# Fitting a nanobody to a helical face of phasin

This site on the phasin protein posed a mixed chemical problem. Its helical surface set hydrophobic side chains right beside acidic ones, so a binder had to cover the greasy parts without leaving a carboxylate buried and unpaired. All structures and binding outcomes here were computed, not measured.

Target sequence: MSDNLPWSEQFRIVAKQWVDADAAATILEDTKSAVMAERMLGLGEMAVNKAEALVKASPEWKRHVESIVNARRAANRLKVQMEYLRMKFSEWQSHEATKRTEARL

Starting nanobody (VHH): QLQLVESGGGLVQAGGSMRLSCAASGSIIGYAFGWHRQAPGKQRELVAAIKGEGTHYDDSVKGRFTISRDNTKNTVYLQMNSLKVEDTAVYYCARYGSARRGGSAYWGQGTQVTVSS

Co-folded model of the target and the binder:
């Protein structure tokens, strides 16, 4: 992140990145049941609960779930970055208020 | 009942381009849509998805395929560029239910894409 930008601009840039990452994560979360159904159909005829158990044990399903989790993690990291910028500003405000109080004494 | 109709498939040479369309019988606003494909002898797999301005792509198509939508025509598109023989498949359009509600997807009938060398 560029240190020569105002903190409000740094926040805006990270927030835009978060919106994109959050959308990507949400899309993948919405696909989860459709992908489960695809995998179950690919196993042919069998009891629904058996098909679901086999899919959940498969490496292909584990990889898909991992991609969903990774997308949500990426969005969450950007959200934490936004909170960091807020905390940084809050610390600066508190420091400035202390300097004003000390100067008035 | 929502219906999804795919079109635009056919035969194309490797390196070529093709655009698929998915026409919905109702509004597409507020829903996530995706393209899935099933190659011969393989399971159906997610290719690309869109919700609002957000998109997702499988790594195998990233940079070559673009998903988009036209809300006024209730249509979702898949622009496929730099096509490879490995892209040969039946392509299905899906509208997803919300993950929070556990909803089922709606599927189209599929459209065949064949990429020749």
């Amino acid at each position: 992140m560029s240190d020569n930008l105002p903190w409000s601009e740094q926040f805006r840039i990270v927030a835009k990145q978060w919106v994109d990452a959050d959308a990507a994560a949400t899309i993948l979360e919405d696909t989860k049941s459709a992908v489960m159904a695809e995998r179950m159909l690919g196993l042919g005829e069998m009891a629904v609960n058996k098909a679901e158990a086999l899919v959940k044990a498969s490496p292909e399903w584990k990889r898909h779930v991992e991609s969903i989790v990774n997308a949500r993690r990426a969005a969450n990291r950007l959200k934490v970055q936004m909170e960091y910028l807020r905390m940084k500003f809050s610390e600066w405000q508190s420091h400035e208020a202390t300097k004003r109080t000390e100067a008035r004494l | 009942q929502l219906q999804l109709v795919e079109s635009g498939g056919g035969l194309v040479q490797a390196g070529g381009s093709m655009r698929l369309s998915c026409a919905a019988s109702g509004s597409i606003i507020g829903y996530a849509f995706g393209w899935h494909r099933q190659a011969p002898g393989k399971q159906r797999e997610l290719v690309a998805a869109i919700k609002g301005e957000g998109t997702h792509y499988d790594d195998s198509v990233k940079g070559r395929f673009t998903i988009s939508r036209d809300n006024t025509k209730n249509t979702v598109y898949l622009q496929m560029n730099s096509l490879k023989v490995e892209d040969t498949a039946v392509y299905y359009c899906a509208r997803y239910g919300s993950a929070r509600r556990g909803g089922s997807a709606y599927w189209g009938q599929g459209t065949q894409v064949t990429v020749s060398s």

Numbering runs sequentially along each chain, not by an antibody scheme. In the starting model, the binder's CDR2 lay against target T26, I27, L28 and D30, its CDR3 covered the stretch from E29 to A34, and its framework reached E38 and R39. Each step was made on the best design so far, and only improvements were carried forward.

## Glycines in CDR3 and CDR2

In step 1, the model suggested that G103D left affinity for the target about where it was. The CDR3 glycine had made a backbone hydrogen bond to target S33, whereas the aspartate found no steady partner. That bond therefore seemed to contribute little. The substitution was not kept.

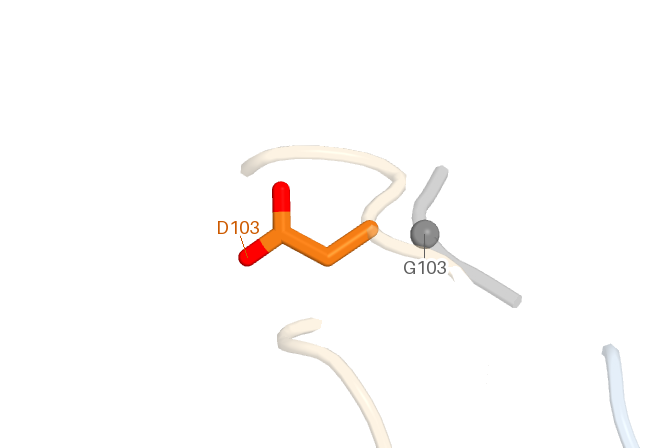
G103D, with the old residue gray and the new one orange; target residues, blue in close-ups, are too distant to be drawn here. Here and below, any dashes link polar atoms that lie close in one sampled model; the text goes by what most predictions agree on, which may be fewer bonds.

In step 2, it seemed that G54A left predicted affinity higher. The CDR2 glycine had only grazed target A23 and I27, while the alanine packed against A23. Its methyl group probably filled a small hydrophobic gap, and G54A was carried forward.

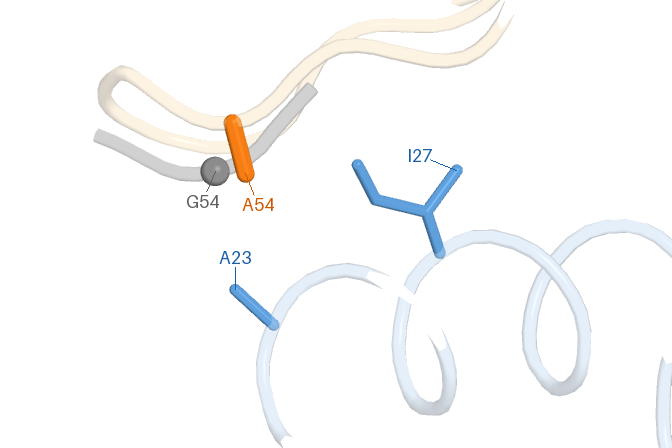
G54A beside target A23 and I27.

## The loops around target I27, D30 and T31

Step 3 put Y96H on the binder, and predicted binding went down against the best design so far. The CDR3 tyrosine had rested on target D30, T31 and A34. Histidine kept the latter two and hydrogen-bonded to T31, but it lost D30, and the bond from binder G103 to target S33 also disappeared. The smaller ring apparently covered this patch less well, so tyrosine stayed.

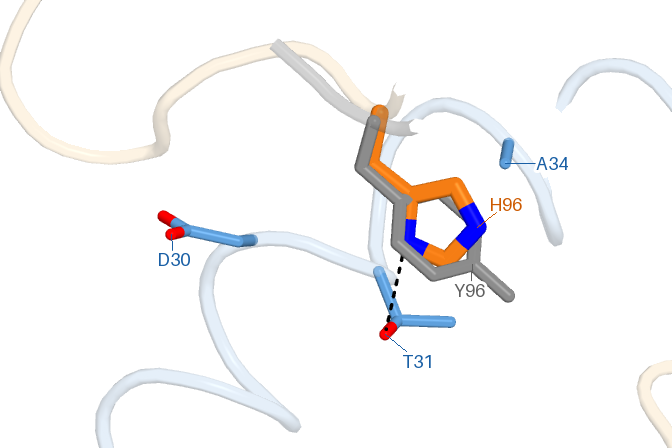
Y96H with target D30, T31 and A34.

Versus the best design so far, Y96L/G103K in step 4 was predicted to bind far worse. The model could not place this variant reliably, so there was no telling what replaced the tyrosine's packing or the glycine's bond to target S33. Losing the aromatic ring was a plausible cause, but the two CDR3 substitutions came together, and both were dropped.

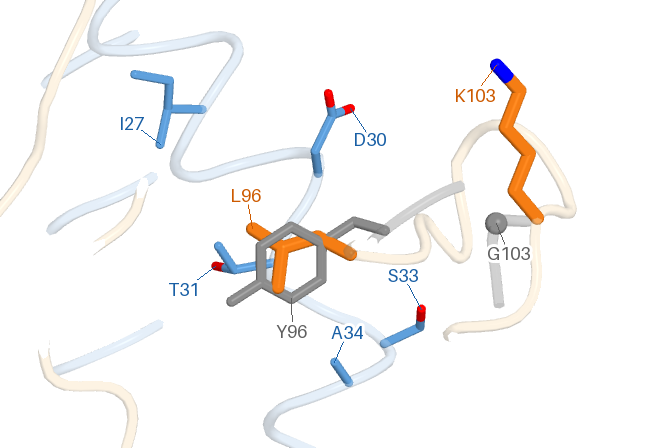
Y96L/G103K laid onto the earlier design's pose, with target I27, D30, T31, S33 and A34.

For step 5, the model suggested that K51T left affinity far lower than before. This CDR2 lysine had answered both sides of the site's chemistry, lying against target T26 and I27 while forming a salt bridge with D30. Threonine, short and uncharged, probably could not do the same, and the variant had no trustworthy pose.

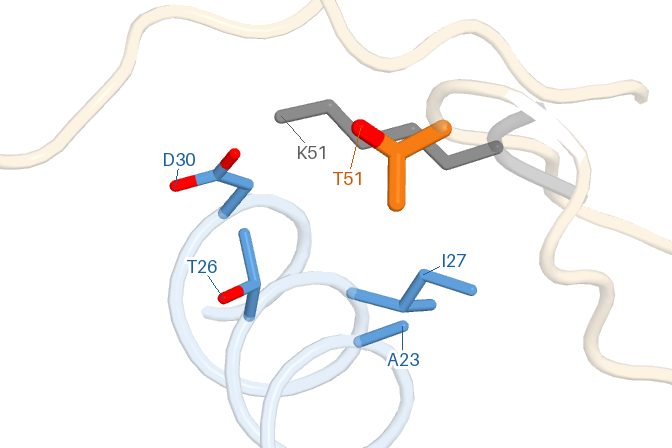
K51T with target A23, T26, I27 and D30.

T55L, in step 6, seemed to leave predicted affinity where it was. Threonine and leucine alike only brushed target I27 from this CDR2 position. The extra hydrophobic surface apparently had little to bury itself against, and T55 was retained.

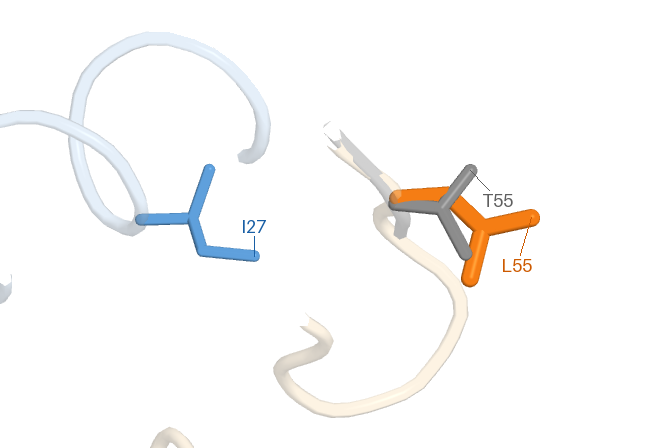
T55L next to target I27.

With Y96F on the binder in step 7, predicted binding fell sharply. Phenylalanine lacked only the hydroxyl of the tyrosine that had covered target D30, T31 and A34, yet no dependable pose emerged. Since histidine had cost less, a polar group on the ring may have mattered beside D30 and T31. The tyrosine had shown no hydrogen bond to the target, however, so the contacts did not fully explain the loss.

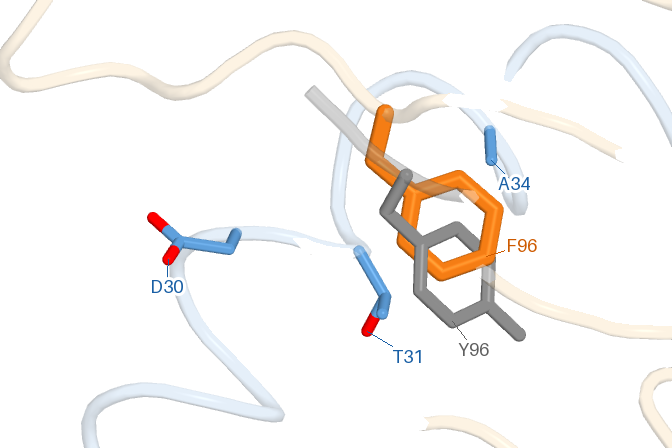
Y96F with target D30, T31 and A34.

Compared with the best design so far, A49Y in step 8 was expected to bind far worse. The CDR2 alanine had made glancing contact with target I27 and T31, and the tyrosine variant could not be docked with confidence. A light contact need not mean spare room, and the large ring may have crowded the helix or neighbouring binder residues.

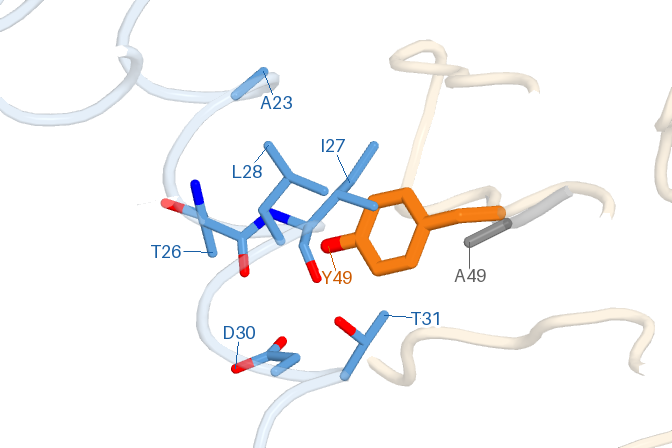
A49Y laid onto the earlier design's pose, with target A23, T26, I27, L28, D30 and T31.

## The patch at target L28 and the edge near S33

In step 9, the model suggested that H56V/G103Y left affinity far higher than before. In CDR2, histidine had packed only against target L28, whereas valine reached A24, I27 and L28, a hydrophobic cluster well suited to a compact branched side chain. In CDR3, the tyrosine gave up the glycine's bond to target S33 and made no lasting contact.

Elsewhere, binder R44 gained a salt bridge to target E38 and binder S104 settled against S33, while binder H36 lost its hold on E38 and binder L46 left T31. The valine's packing offered a tempting explanation, but neither substitution was tested alone. Both were carried forward.

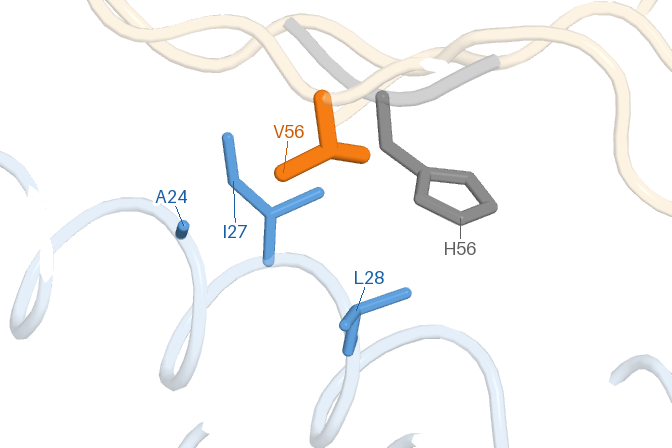
H56V with target A24, I27 and L28.

It appeared that G97N, in step 10, left predicted affinity essentially unchanged. The CDR3 glycine had skimmed target S33, and the asparagine held no steady contact. Its amide seemed to find nothing useful on the target, so glycine stayed.

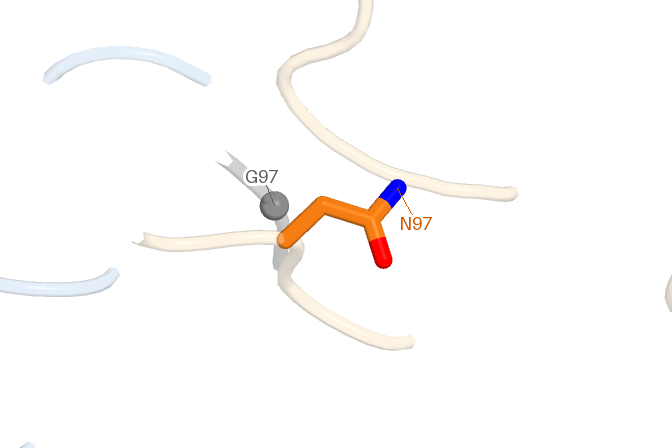
G97N, with no target residue near enough to be drawn.

Step 11 placed V56F on the binder, and predicted binding dropped steeply. Phenylalanine kept target L28 but lost A24 and I27, although binder L46 regained T31. Histidine had likewise reached only L28, which suggested that this patch called for valine's shape as well as its hydrophobicity. Valine was retained.

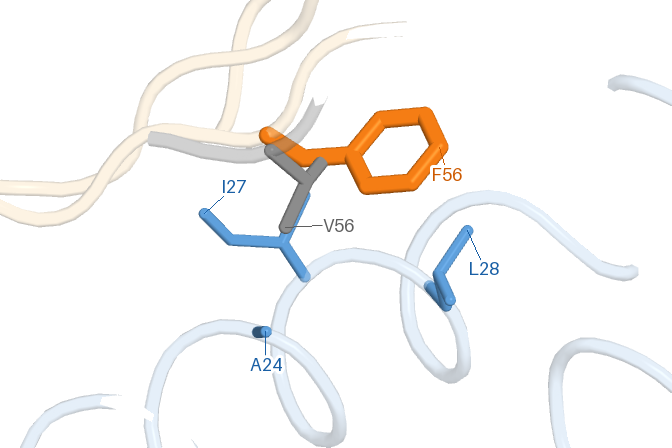
V56F with target A24, I27 and L28.

Versus the best design so far, A99S in step 12 was predicted to bind about equally well. By then this CDR3 alanine had only a marginal contact with target S33, and serine made none that persisted. The added hydroxyl probably faced solvent, and it was not kept.

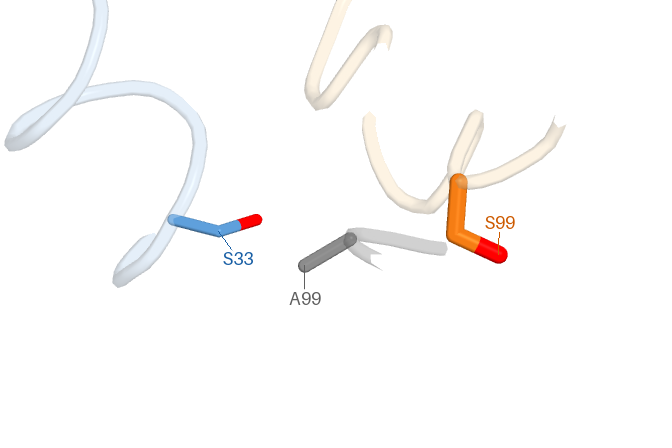
A99S near target S33.

## CDR2 and neighbouring CDR1

For step 13, the model suggested that A49F/K51L left affinity far lower than before. The alanine had just reached target I27, while the lysine had packed against I27 and paired with D30. The variant gave no reliable pose. Added bulk at 49 and lost charge at 51 each echoed an earlier loss, so either could have been responsible.

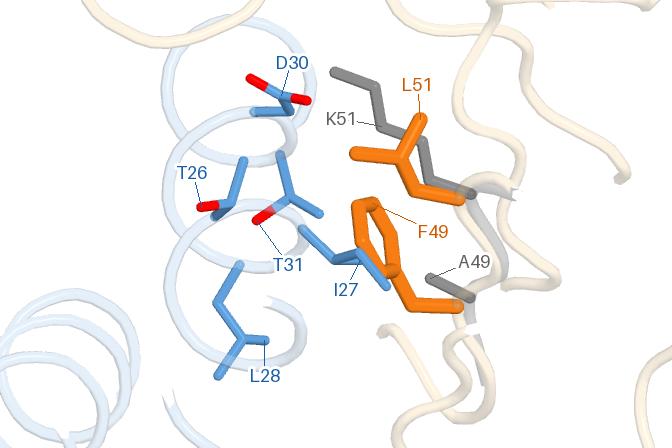
A49F/K51L laid onto the earlier design's pose, with target T26, I27, L28, D30 and T31.

A49V/V56I, in step 14, seemed to leave predicted affinity much lower. Binder A49 had sat at the fringe of target I27, with binder V56 against A24, I27 and L28. Both substitutions were modest enlargements, yet the model could no longer settle on a binding mode. A tight fit under CDR2 was a reasonable inference, though the pair did not reveal which position was sensitive.

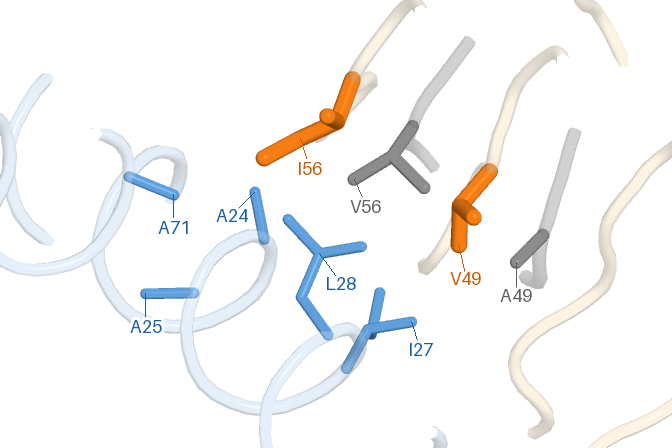
A49V/V56I with target A24, A25, I27, L28 and A71.

With K51Q on the binder in step 15, computed binding was far below that of the best design so far. Glutamine offered much of lysine's length and could donate hydrogen bonds, but no credible pose replaced the packing on target I27 and the salt bridge to D30. Every neutral replacement tried had fared badly, which pointed to the positive charge as the likely requirement.

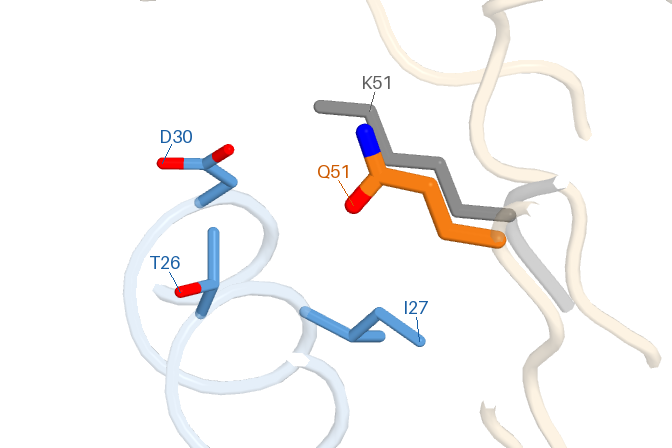
K51Q with target T26, I27 and D30.

Against the best design so far, F33M in step 16 was predicted to bind better. Neither residue at this CDR1 position touched the target steadily, and the only contact change was that binder S104 left target S33. The contacts did not explain the gain, though altered packing within the nanobody was possible. F33M was kept.

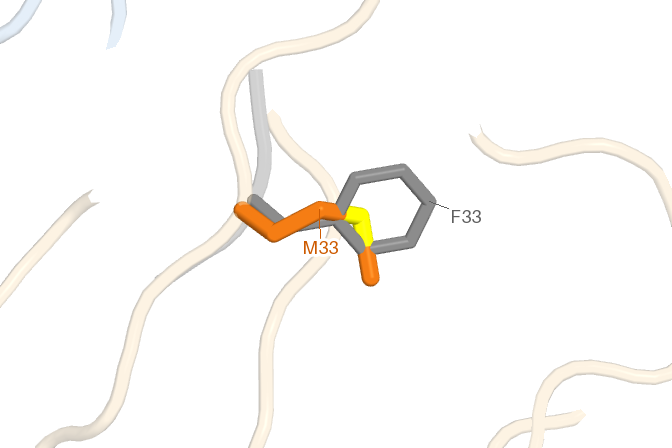
F33M, with no target residue within drawing distance.

## The interface as a whole

The best design overall was F33M/G54A/H56V/G103Y. It was predicted to bind far better than the start, and its interface was modelled with confidence.

Final sequence: QLQLVESGGGLVQAGGSMRLSCAASGSIIGYAMGWHRQAPGKQRELVAAIKGEATVYDDSVKGRFTISRDNTKNTVYLQMNSLKVEDTAVYYCARYGSARRGYSAYWGQGTQVTVSS

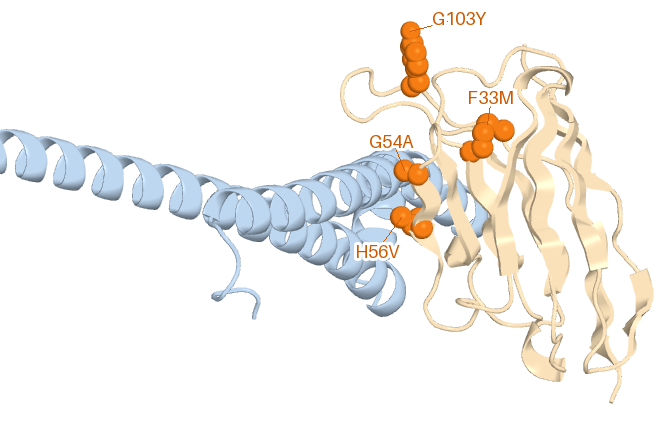
The whole final complex, with the target pale blue, the binder pale orange and the side chains that differ from the start as orange spheres.

At the centre of the site, the predictions favored lysine at binder position 51, lying across target I27 and pairing with D30, and tyrosine at 96, covering D30, T31 and A34. On the hydrophobic patch they favored small nonpolar side chains, namely alanine at 54 and valine at 56, the latter against target A24 and I27 in the final model. Methionine was preferred to phenylalanine at 33 for reasons that remained unclear.

Several contacts in that model were never tested by substitution. Binder A32 met target D30, binder A105 and W107 met A34, and framework R44 and E45 formed salt bridges with target E38 and R39, respectively.

The single substitutions at binder positions 55, 97, 99 and 103 made little predicted difference. What the predictions argued against was removing the charge at 51, replacing the tyrosine at 96 even with phenylalanine, putting an aromatic ring at 49 or 56, or enlarging those two positions together.